# Designing a minibinder for bacterial L-threonine 3-dehydrogenase

This site on L-threonine 3-dehydrogenase mixes charged side chains, hydrophobic patches and exposed backbone. A binder must fit among them while compensating for the water it strips from polar groups.

Target sequence: MSIKQTKMRAVLKEKAAPGVSFKQVPIPKPQKDEVLVKVVHSSICGTDISIYDWTPWAAGHIKPPQIIGHEMVGKVVEINTKSKTNIKIGDLVSSETHIFCLNCYQCEIKNYHICENMKLFGIGRNGAFAEYATIPLRTTWKNDPKIPVEAMSVQEPLGNAVNVVTKANVKGKKVLIMGLGPTGLCAGMVAKAYGAKEVVGVNRREFRRKLAMKIGFDRVTDKLDKKEYGTFDVVLEMSGNRLGIQIGLDAARIAGKIIAFGIPKENINIDWGKYMINKELSIESVFGRMIWETWKDTTKLLVSGKVDLRKIITHRFKLSEFEKAMKVMKSGECGKVVLTP

Starting binder: SRVYDENGRPTERAKRELAAEFRKVAPDLSEATARAAAATLLGFRFGPFPSGGGEDDDEEDLRAQMVDALQRKFGLSEDAARKLVAAYFERYIQ

A model of the two together, with the target as the first chain:
Amino acid sequence: MSIKQTKMRAVLKEKAAPGVSFKQVPIPKPQKDEVLVKVVHSSICGTDISIYDWTPWAAGHIKPPQIIGHEMVGKVVEINTKSKTNIKIGDLVSSETHIFCLNCYQCEIKNYHICENMKLFGIGRNGAFAEYATIPLRTTWKNDPKIPVEAMSVQEPLGNAVNVVTKANVKGKKVLIMGLGPTGLCAGMVAKAYGAKEVVGVNRREFRRKLAMKIGFDRVTDKLDKKEYGTFDVVLEMSGNRLGIQIGLDAARIAGKIIAFGIPKENINIDWGKYMINKELSIESVFGRMIWETWKDTTKLLVSGKVDLRKIITHRFKLSEFEKAMKVMKSGECGKVVLTP
Amino acid sequence: SRVYDENGRPTERAKRELAAEFRKVAPDLSEATARAAAATLLGFRFGPFPSGGGEDDDEEDLRAQMVDALQRKFGLSEDAARKLVAAYFERYIQ
Repeated sequence: MSIKQTKMRAVLKEKAAPGVSFKQVPIPKPQKDEVLVKVVHSSICGTDISIYDWTPWAAGHIKPPQIIGHEMVGKVVEINTKSKTNIKIGDLVSSETHIFCLNCYQCEIKNYHICENMKLFGIGRNGAFAEYATIPLRTTWKNDPKIPVEAMSVQEPLGNAVNVVTKANVKGKKVLIMGLGPTGLCAGMVAKAYGAKEVVGVNRREFRRKLAMKIGFDRVTDKLDKKEYGTFDVVLEMSGNRLGIQIGLDAARIAGKIIAFGIPKENINIDWGKYMINKELSIESVFGRMIWETWKDTTKLLVSGKVDLRKIITHRFKLSEFEKAMKVMKSGECGKVVLTP
Repeated sequence: SRVYDENGRPTERAKRELAAEFRKVAPDLSEATARAAAATLLGFRFGPFPSGGGEDDDEEDLRAQMVDALQRKFGLSEDAARKLVAAYFERYIQ
């Protein structure tokens, strides 16, 4: 497909200040070993809220003017490479957000997801809240056409959840999920698909608890009863909240396992003697998605229908309605919010 | 002026400027305490990376966590901690 259009609509962080602009900008040209995609759907992440509000974190990481957004599905319209590739014009693709360098120890041992020189799509370069985007060929994921297209745009939290749940070994086990954001919700779906005996979720928001029950959690609560402390085989700490982490430490059984996923906003004090030694807890960390192992497993879950990722999509907007979409995101009364150019 | 350096740490200028705002709303704070409180709030990592959580917290949750941190680390009253957190949000987020 040839592109006759020279400009596109995009959401830009235009100034080092709160807010964004929705305006026309040039369609980007794919550099060496990049593809140009026509964005079909994109979705909003909590990081986009930080950028919109222009938090101190955003001010240290975003260089305006920049197109934001990192979760999407797009149709390939141009390929700029001399290398062999299985990517072709017309393919529906998503992008791994972690742009790995291929020139550090972690990349050498194939731990691309924790690249030492990682750059982030839509954070360290122009992103997906536009009609078109460029992405590196090496981080381009060809979606299986059996997957519903809308689900392709929100699969990043599912991939995180697959990584978390795989490491947890949940078959036949009682699982506690602390935090019911999109990745926590996905972790519940994956845990059930992988044969967990019981999946219990904790979150203070009634909206999120109701959504979790709708998607297949066995039980949810805003506060874990102390009678349940020490009864969970596995705790998935998805919230990164100081209180949630402490509850998870208490809720895990003696010799239980905790998967640490949520990033705390401050340093966390842990009674090391009590939890690491006397309770003999196992703690294993997860950062993102294994490239490409968890992407492959995510595909299996989506193609088989064992996970219907559309169940976490609660709101849909046109890209031109970005301000309305952001208002919904800030309310917290949502799962995933999808945008269509 | 940047709030964070290339390593993601708060700049000395950002800490100093926020501390000055803190002392306006809590005049009894020493400069040293105001600066340490500024470093603490600027050290909060708002917003998940796409790879690592933070999806559960809204602004109300973040404010509460910041108030709690200021009280734990500096012994501030709830009222004083709330004033500092409000000054942080006024300067950087709203």

All structures and binding effects here are computed, not measured. Each trial edits the parent sequence, the best design so far. Edited positions belong to the binder, and their contact partners to the target.

## The central loop

Problem 1. V3 grazes P56, while P50 contacts H70, T97, I123 and N160. Do V to L at position 3 and P to Q at position 50 reduce affinity?

Solution. No, predicted affinity is about the same, and the parent sequence stays. Q50 hydrogen-bonds to the backbone of F261, V286 and G288, perhaps offsetting binder S51's lost bonds to H98 and G288.

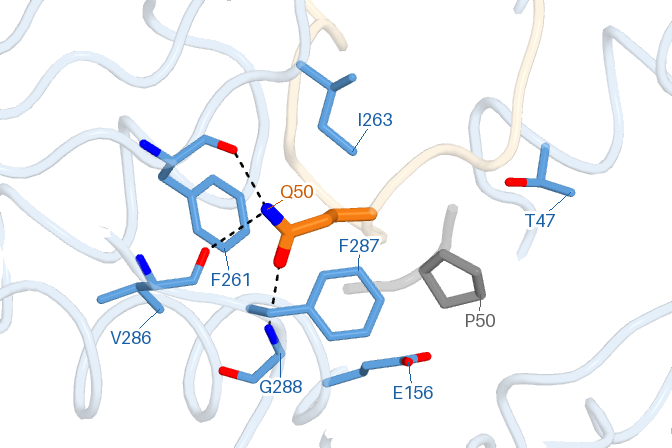
P to Q at position 50 (old side chain gray, new orange), with target F261, V286 and G288 (blue). Here and below, any dashes link polar atoms that lie close in one sampled model; a bond that most other predictions lack is treated as absent in the text.

Problem 2. F46 touches T55, P48 contacts G46 and T47, and E55 hydrogen-bonds to T183. Should F to S at position 46, P to G at 48 and E to D at 55 be avoided?

Solution. No, they boost predicted binding and are carried forward. The S46 backbone bonds to S50 and T55, while G48 and D55 retain the T47 and T183 bonds. Added flexibility may explain binder F49's new contacts with H61 and F287.

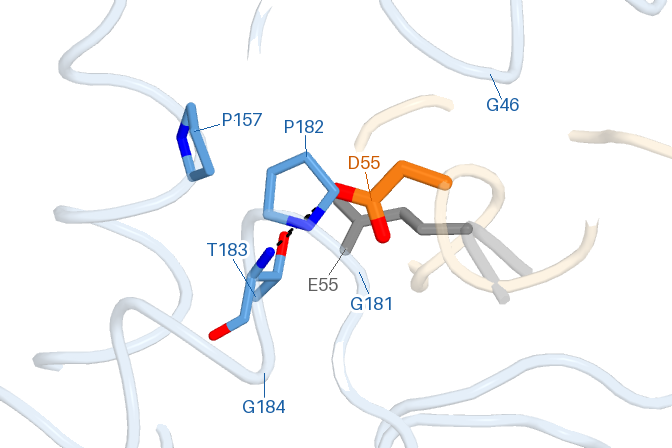
E to D at position 55, with target P182 and T183.

Problem 3. R45 bonds to K265 and N267, D58 forms a salt bridge with R205, and A69 brushes E266. Do R to S at position 45, D to Q at 58 and A to Y at 69 hurt binding?

Solution. Yes, predicted binding suffers greatly. Losing the salt bridge may contribute, but no reliable structure emerges to show this.

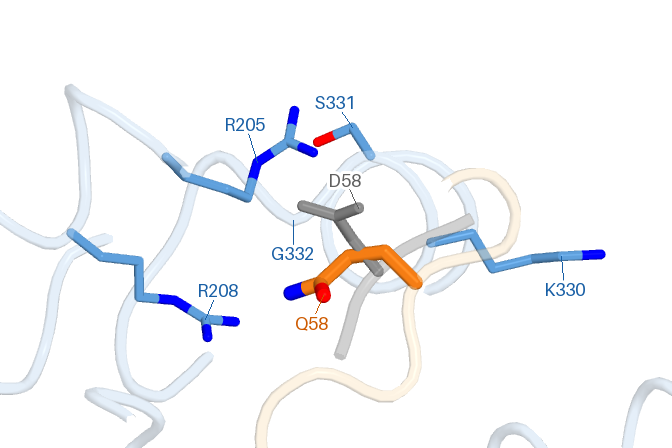
D to Q at position 58, with target R205 and R208.

Problem 4. F44 rests against K265, P50 against T47, H70 and I123, and D55 bonds to T183. Would one anticipate weaker binding from F to Q at position 44, P to L at 50 and D to N at 55?

Solution. Yes, far weaker binding is predicted. The binder cannot be placed with confidence, leaving the cause unresolved.

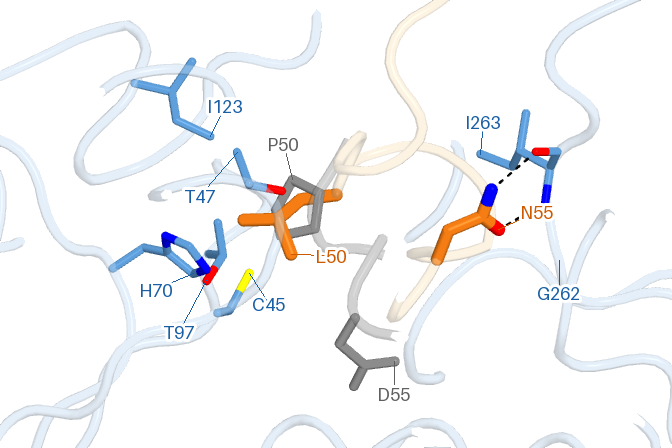
P to L at position 50 and D to N at 55, with target C45, T47 and H70.

## The loop and its flanks

Problem 5. R45 contacts K265, E266 and N267, D57 pairs with K265, and Q65 skims N241, R242 and K265. Do R to Q at position 45, D to T at 57 and Q to E at 65 reduce affinity?

Solution. No, they raise predicted affinity and join the parent sequence. Q45 keeps a backbone bond to K265, T57 touches G46, and E65 bonds to the R242 backbone. An acid plausibly suits that basic neighborhood, though no edit is tested alone.

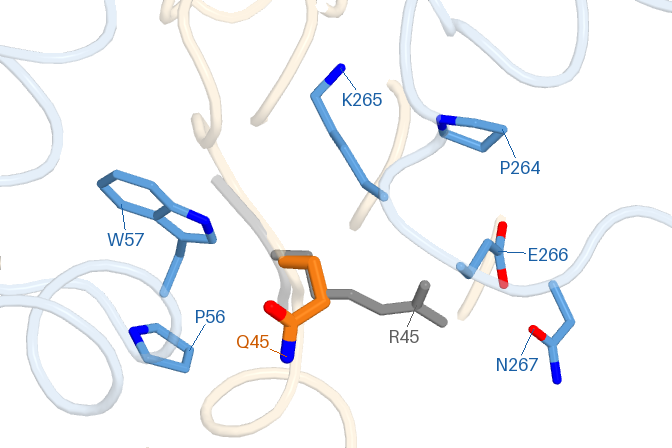
R to Q at position 45, with target K265, E266 and N267.

Problem 6. G48 bonds to T47, P50 lies against T47, H70 and I123, and A86 has no stable contact. Should G to P at position 48, P to F at 50 and A to D at 86 be avoided?

Solution. Yes, as a set: predicted binding drops. P48 and F50 both reach W57, which binder F49 loses, suggesting that the added bulk disturbs the loop's fit.

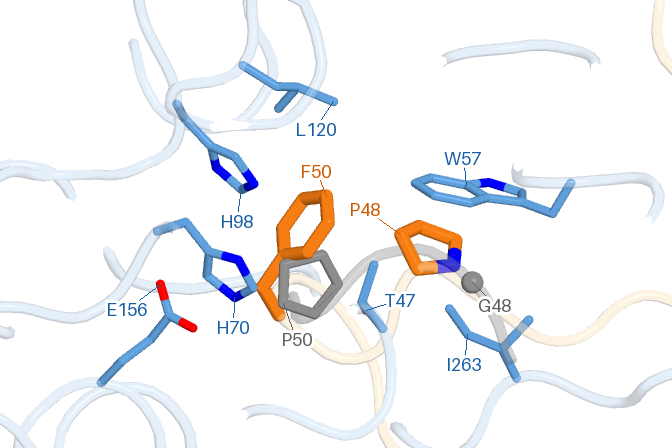
P to F at position 50 and G to P at 48, with target W57, H70 and I263.

Problem 7. Q45 bonds to K265, P50 sits by H70 and I123, and R72 contacts R242 and pairs with E266. Do Q to D at position 45, P to Q at 50 and R to N at 72 hurt binding?

Solution. Yes, they hurt modelled binding. The binder shifts: D45 gains bonds to S50 and W57, Q50 again bonds to target backbone, and N72 loses steady contact. Since Q50 is tolerated in trial 1, the other edits may matter more.

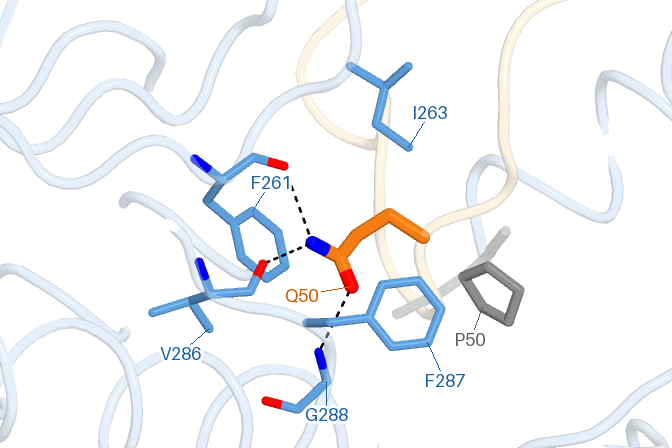
P to Q at position 50, with the old binder overlaid on the new pose, near target F261 and F287.

Problem 8. P50 contacts T47, H70, I123 and N160, and the Q94 backbone bonds to K330. Would one anticipate weaker binding from P to M at position 50 and Q to N at 94?

Solution. Yes, weaker binding is expected. M50 keeps those neighbors, but N94 disengages, and binder G52 and G54 lose backbone bonds to I263 and T47. Methionine may favor a different loop shape.

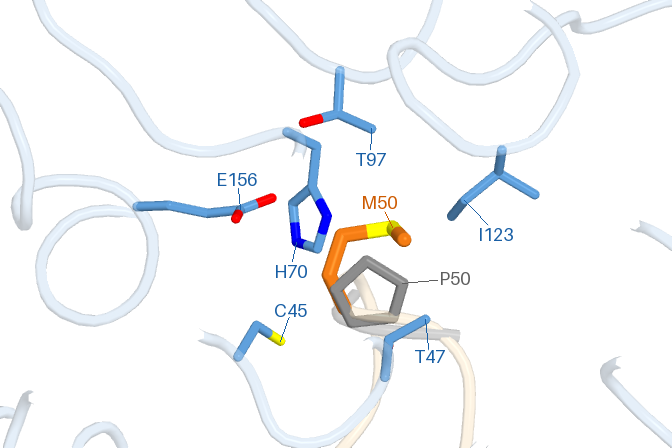
P to M at position 50, with target T47, H70 and I123.

Problem 9. G52 shares a backbone bond with I263, and A69 grazes E266. Do G to A at position 52 and A to R at 69 reduce affinity?

Solution. Yes, predicted affinity falls sharply. R69 gains a salt bridge to E266 and A52 touches I263 and F287, but the I263 bond disappears, as does binder Q45's bond to K265. Even a methyl group may distort this loop.

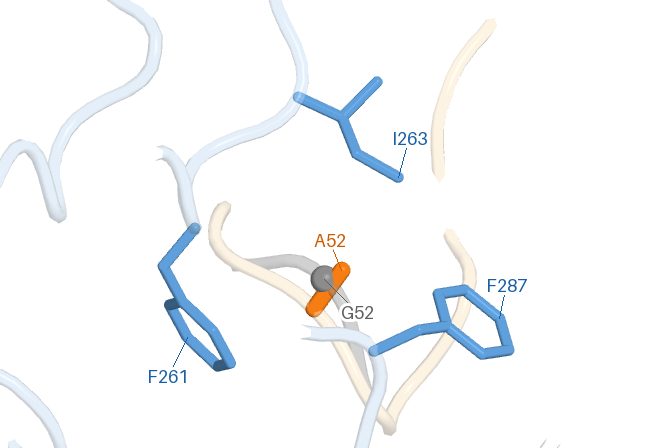
G to A at position 52, with target F261, I263 and F287.

## The helices and the charged rim

Problem 10. A39, in helix 2, has no lasting contact, and L62, in helix 3, leans on K265. Should A to E at position 39 and L to V at 62 be avoided?

Solution. No, predicted binding improves, and both are kept. V62 still touches K265 and E39 finds no steady partner, so the contacts do not explain the gain.

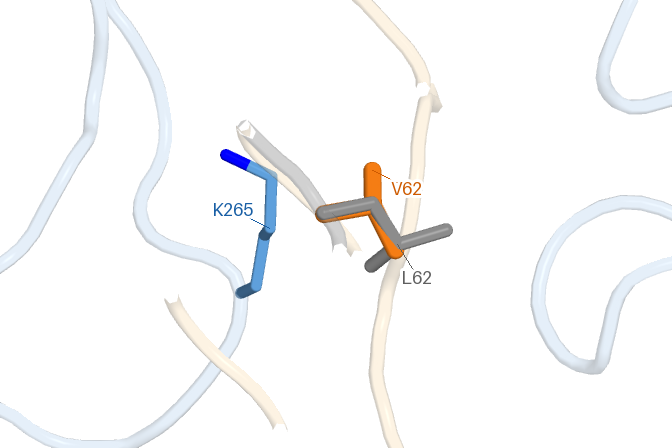
L to V at position 62, with target K265.

Problem 11. F44 lies against K265 and E266, E60 pairs with R205, and R72 pairs with E266. Do F to N at position 44, E to K at 60 and R to Q at 72 hurt binding?

Solution. Yes, predicted binding is much worse, with no dependable placement. Repulsion between binder K60 and target R205 is one possible cause, and losing the aromatic ring is another.

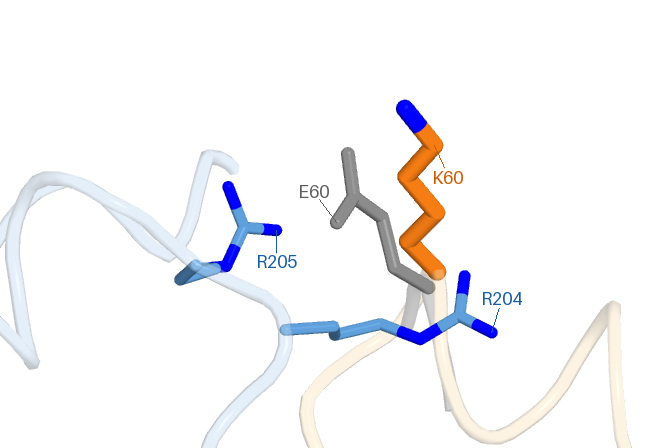
E to K at position 60, overlaid on the earlier design's pose, with target R204 and R205.

## The acidic stretch and outer contacts

Problem 12. F49 nestles among W57, H61, L120, I263 and F287, D56 bonds to T183 and G184, and A64 skims R204. Would one anticipate weaker binding from F to I at position 49, D to L at 56 and A to L at 64?

Solution. Yes, much weaker binding is expected. I49 loses H61 and I263, L56 meets R208, and L64 rests on R204. Leucine's side chain cannot replace aspartate's hydrogen bonds, which probably contributes.

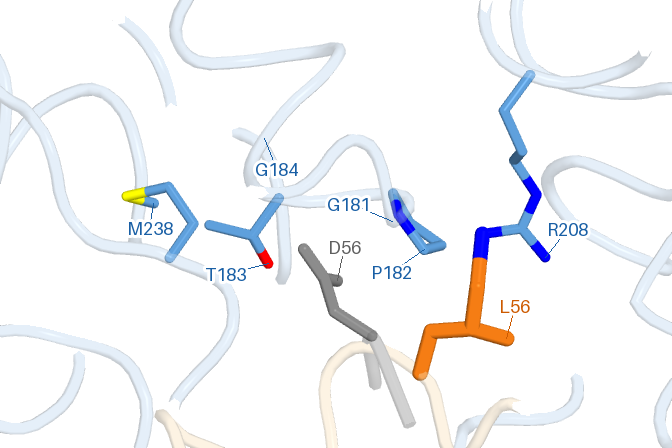
D to L at position 56, with target T183, G184 and R208.

Problem 13. Y4 contacts T55, P56 and A59, E6 brushes A59, G60 and K63, and A69 grazes E266. Do Y to W at position 4, E to R at 6 and A to L at 69 reduce affinity?

Solution. Yes, they reduce computed affinity. W4 trades T55 for W54, R6 has no steady partner, and L69 remains peripheral. Binder Q45 loses K265, suggesting that the disturbance spreads to the central loop.

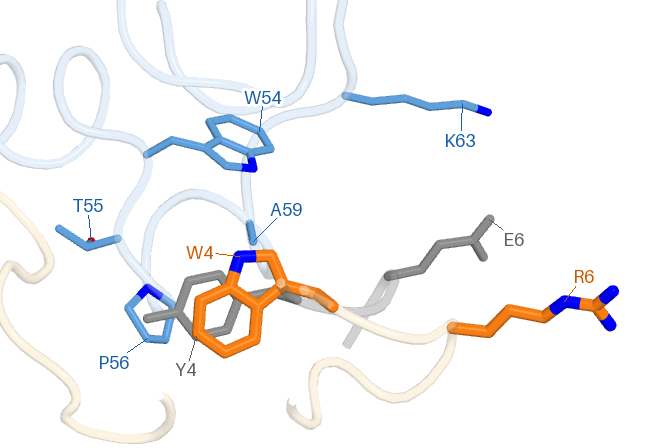
Y to W at position 4 and E to R at 6, with target W54, P56 and K63.

Problem 14. F44 contacts K265 and E266, D56 bonds to T183 and G184, and Y92 lightly touches P18 and D53. Should F to K at position 44, D to Q at 56 and Y to N at 92 be avoided?

Solution. Yes, predicted binding drops steeply, and no trustworthy complex emerges. K44 might repel K265, and neutral Q56 might suit the target's backbone amides less well.

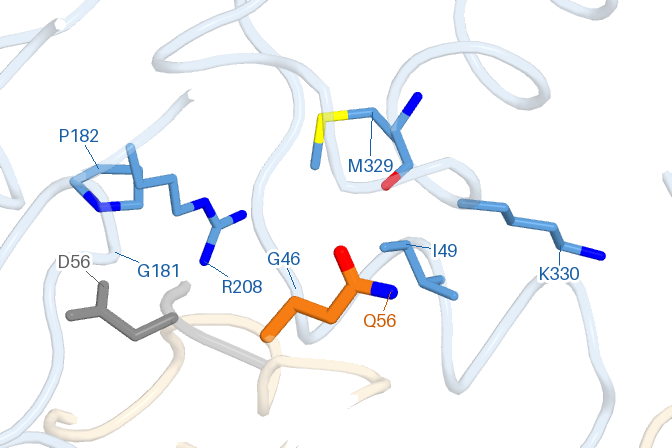
D to Q at position 56, with target G181, P182 and R208.

## The whole interface

The best design carries the edits of trials 2, 5 and 10 and is predicted to bind far better than the starting binder.

Final sequence: SRVYDENGRPTERAKRELAAEFRKVAPDLSEATARAAAETLLGFQSGGFPSGGGDDTDEEDVRAEMVDALQRKFGLSEDAARKLVAAYFERYIQ

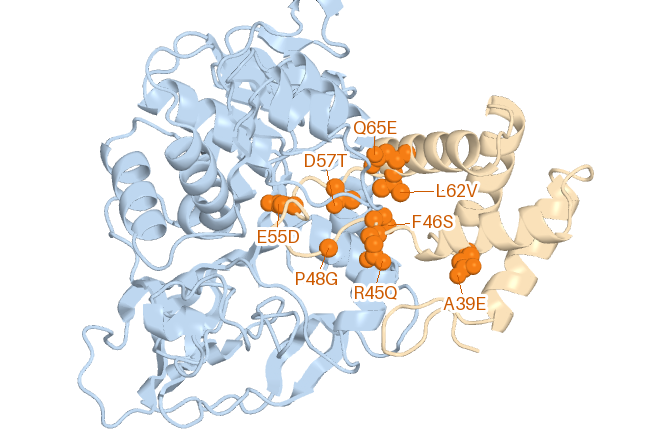
The final complex, with the target pale blue, the binder pale orange and side chains changed from the start as orange spheres.

The predictions favor a loop with aromatic F44 against target K265 and E266, aromatic F49 near target W57 and F287, and compact P50 by target H70. Small binder residues S46, G48, G52 and G54 supply backbone hydrogen bonds, and binder Y4 covers target P56.

They also favor acids: binder D55 near K336, D56 at the T183 and G184 backbone, and D58, E60, D61, E65 and D68 along the target's basic rim of R204, R205, R208, R242 and K265.

They disfavor combinations that replace binder F44, put larger hydrophobic residues at 50, enlarge G52, or remove the negative charge at 55, 56, 58 or 60. Because every trial combines edits, these individual preferences remain inferences.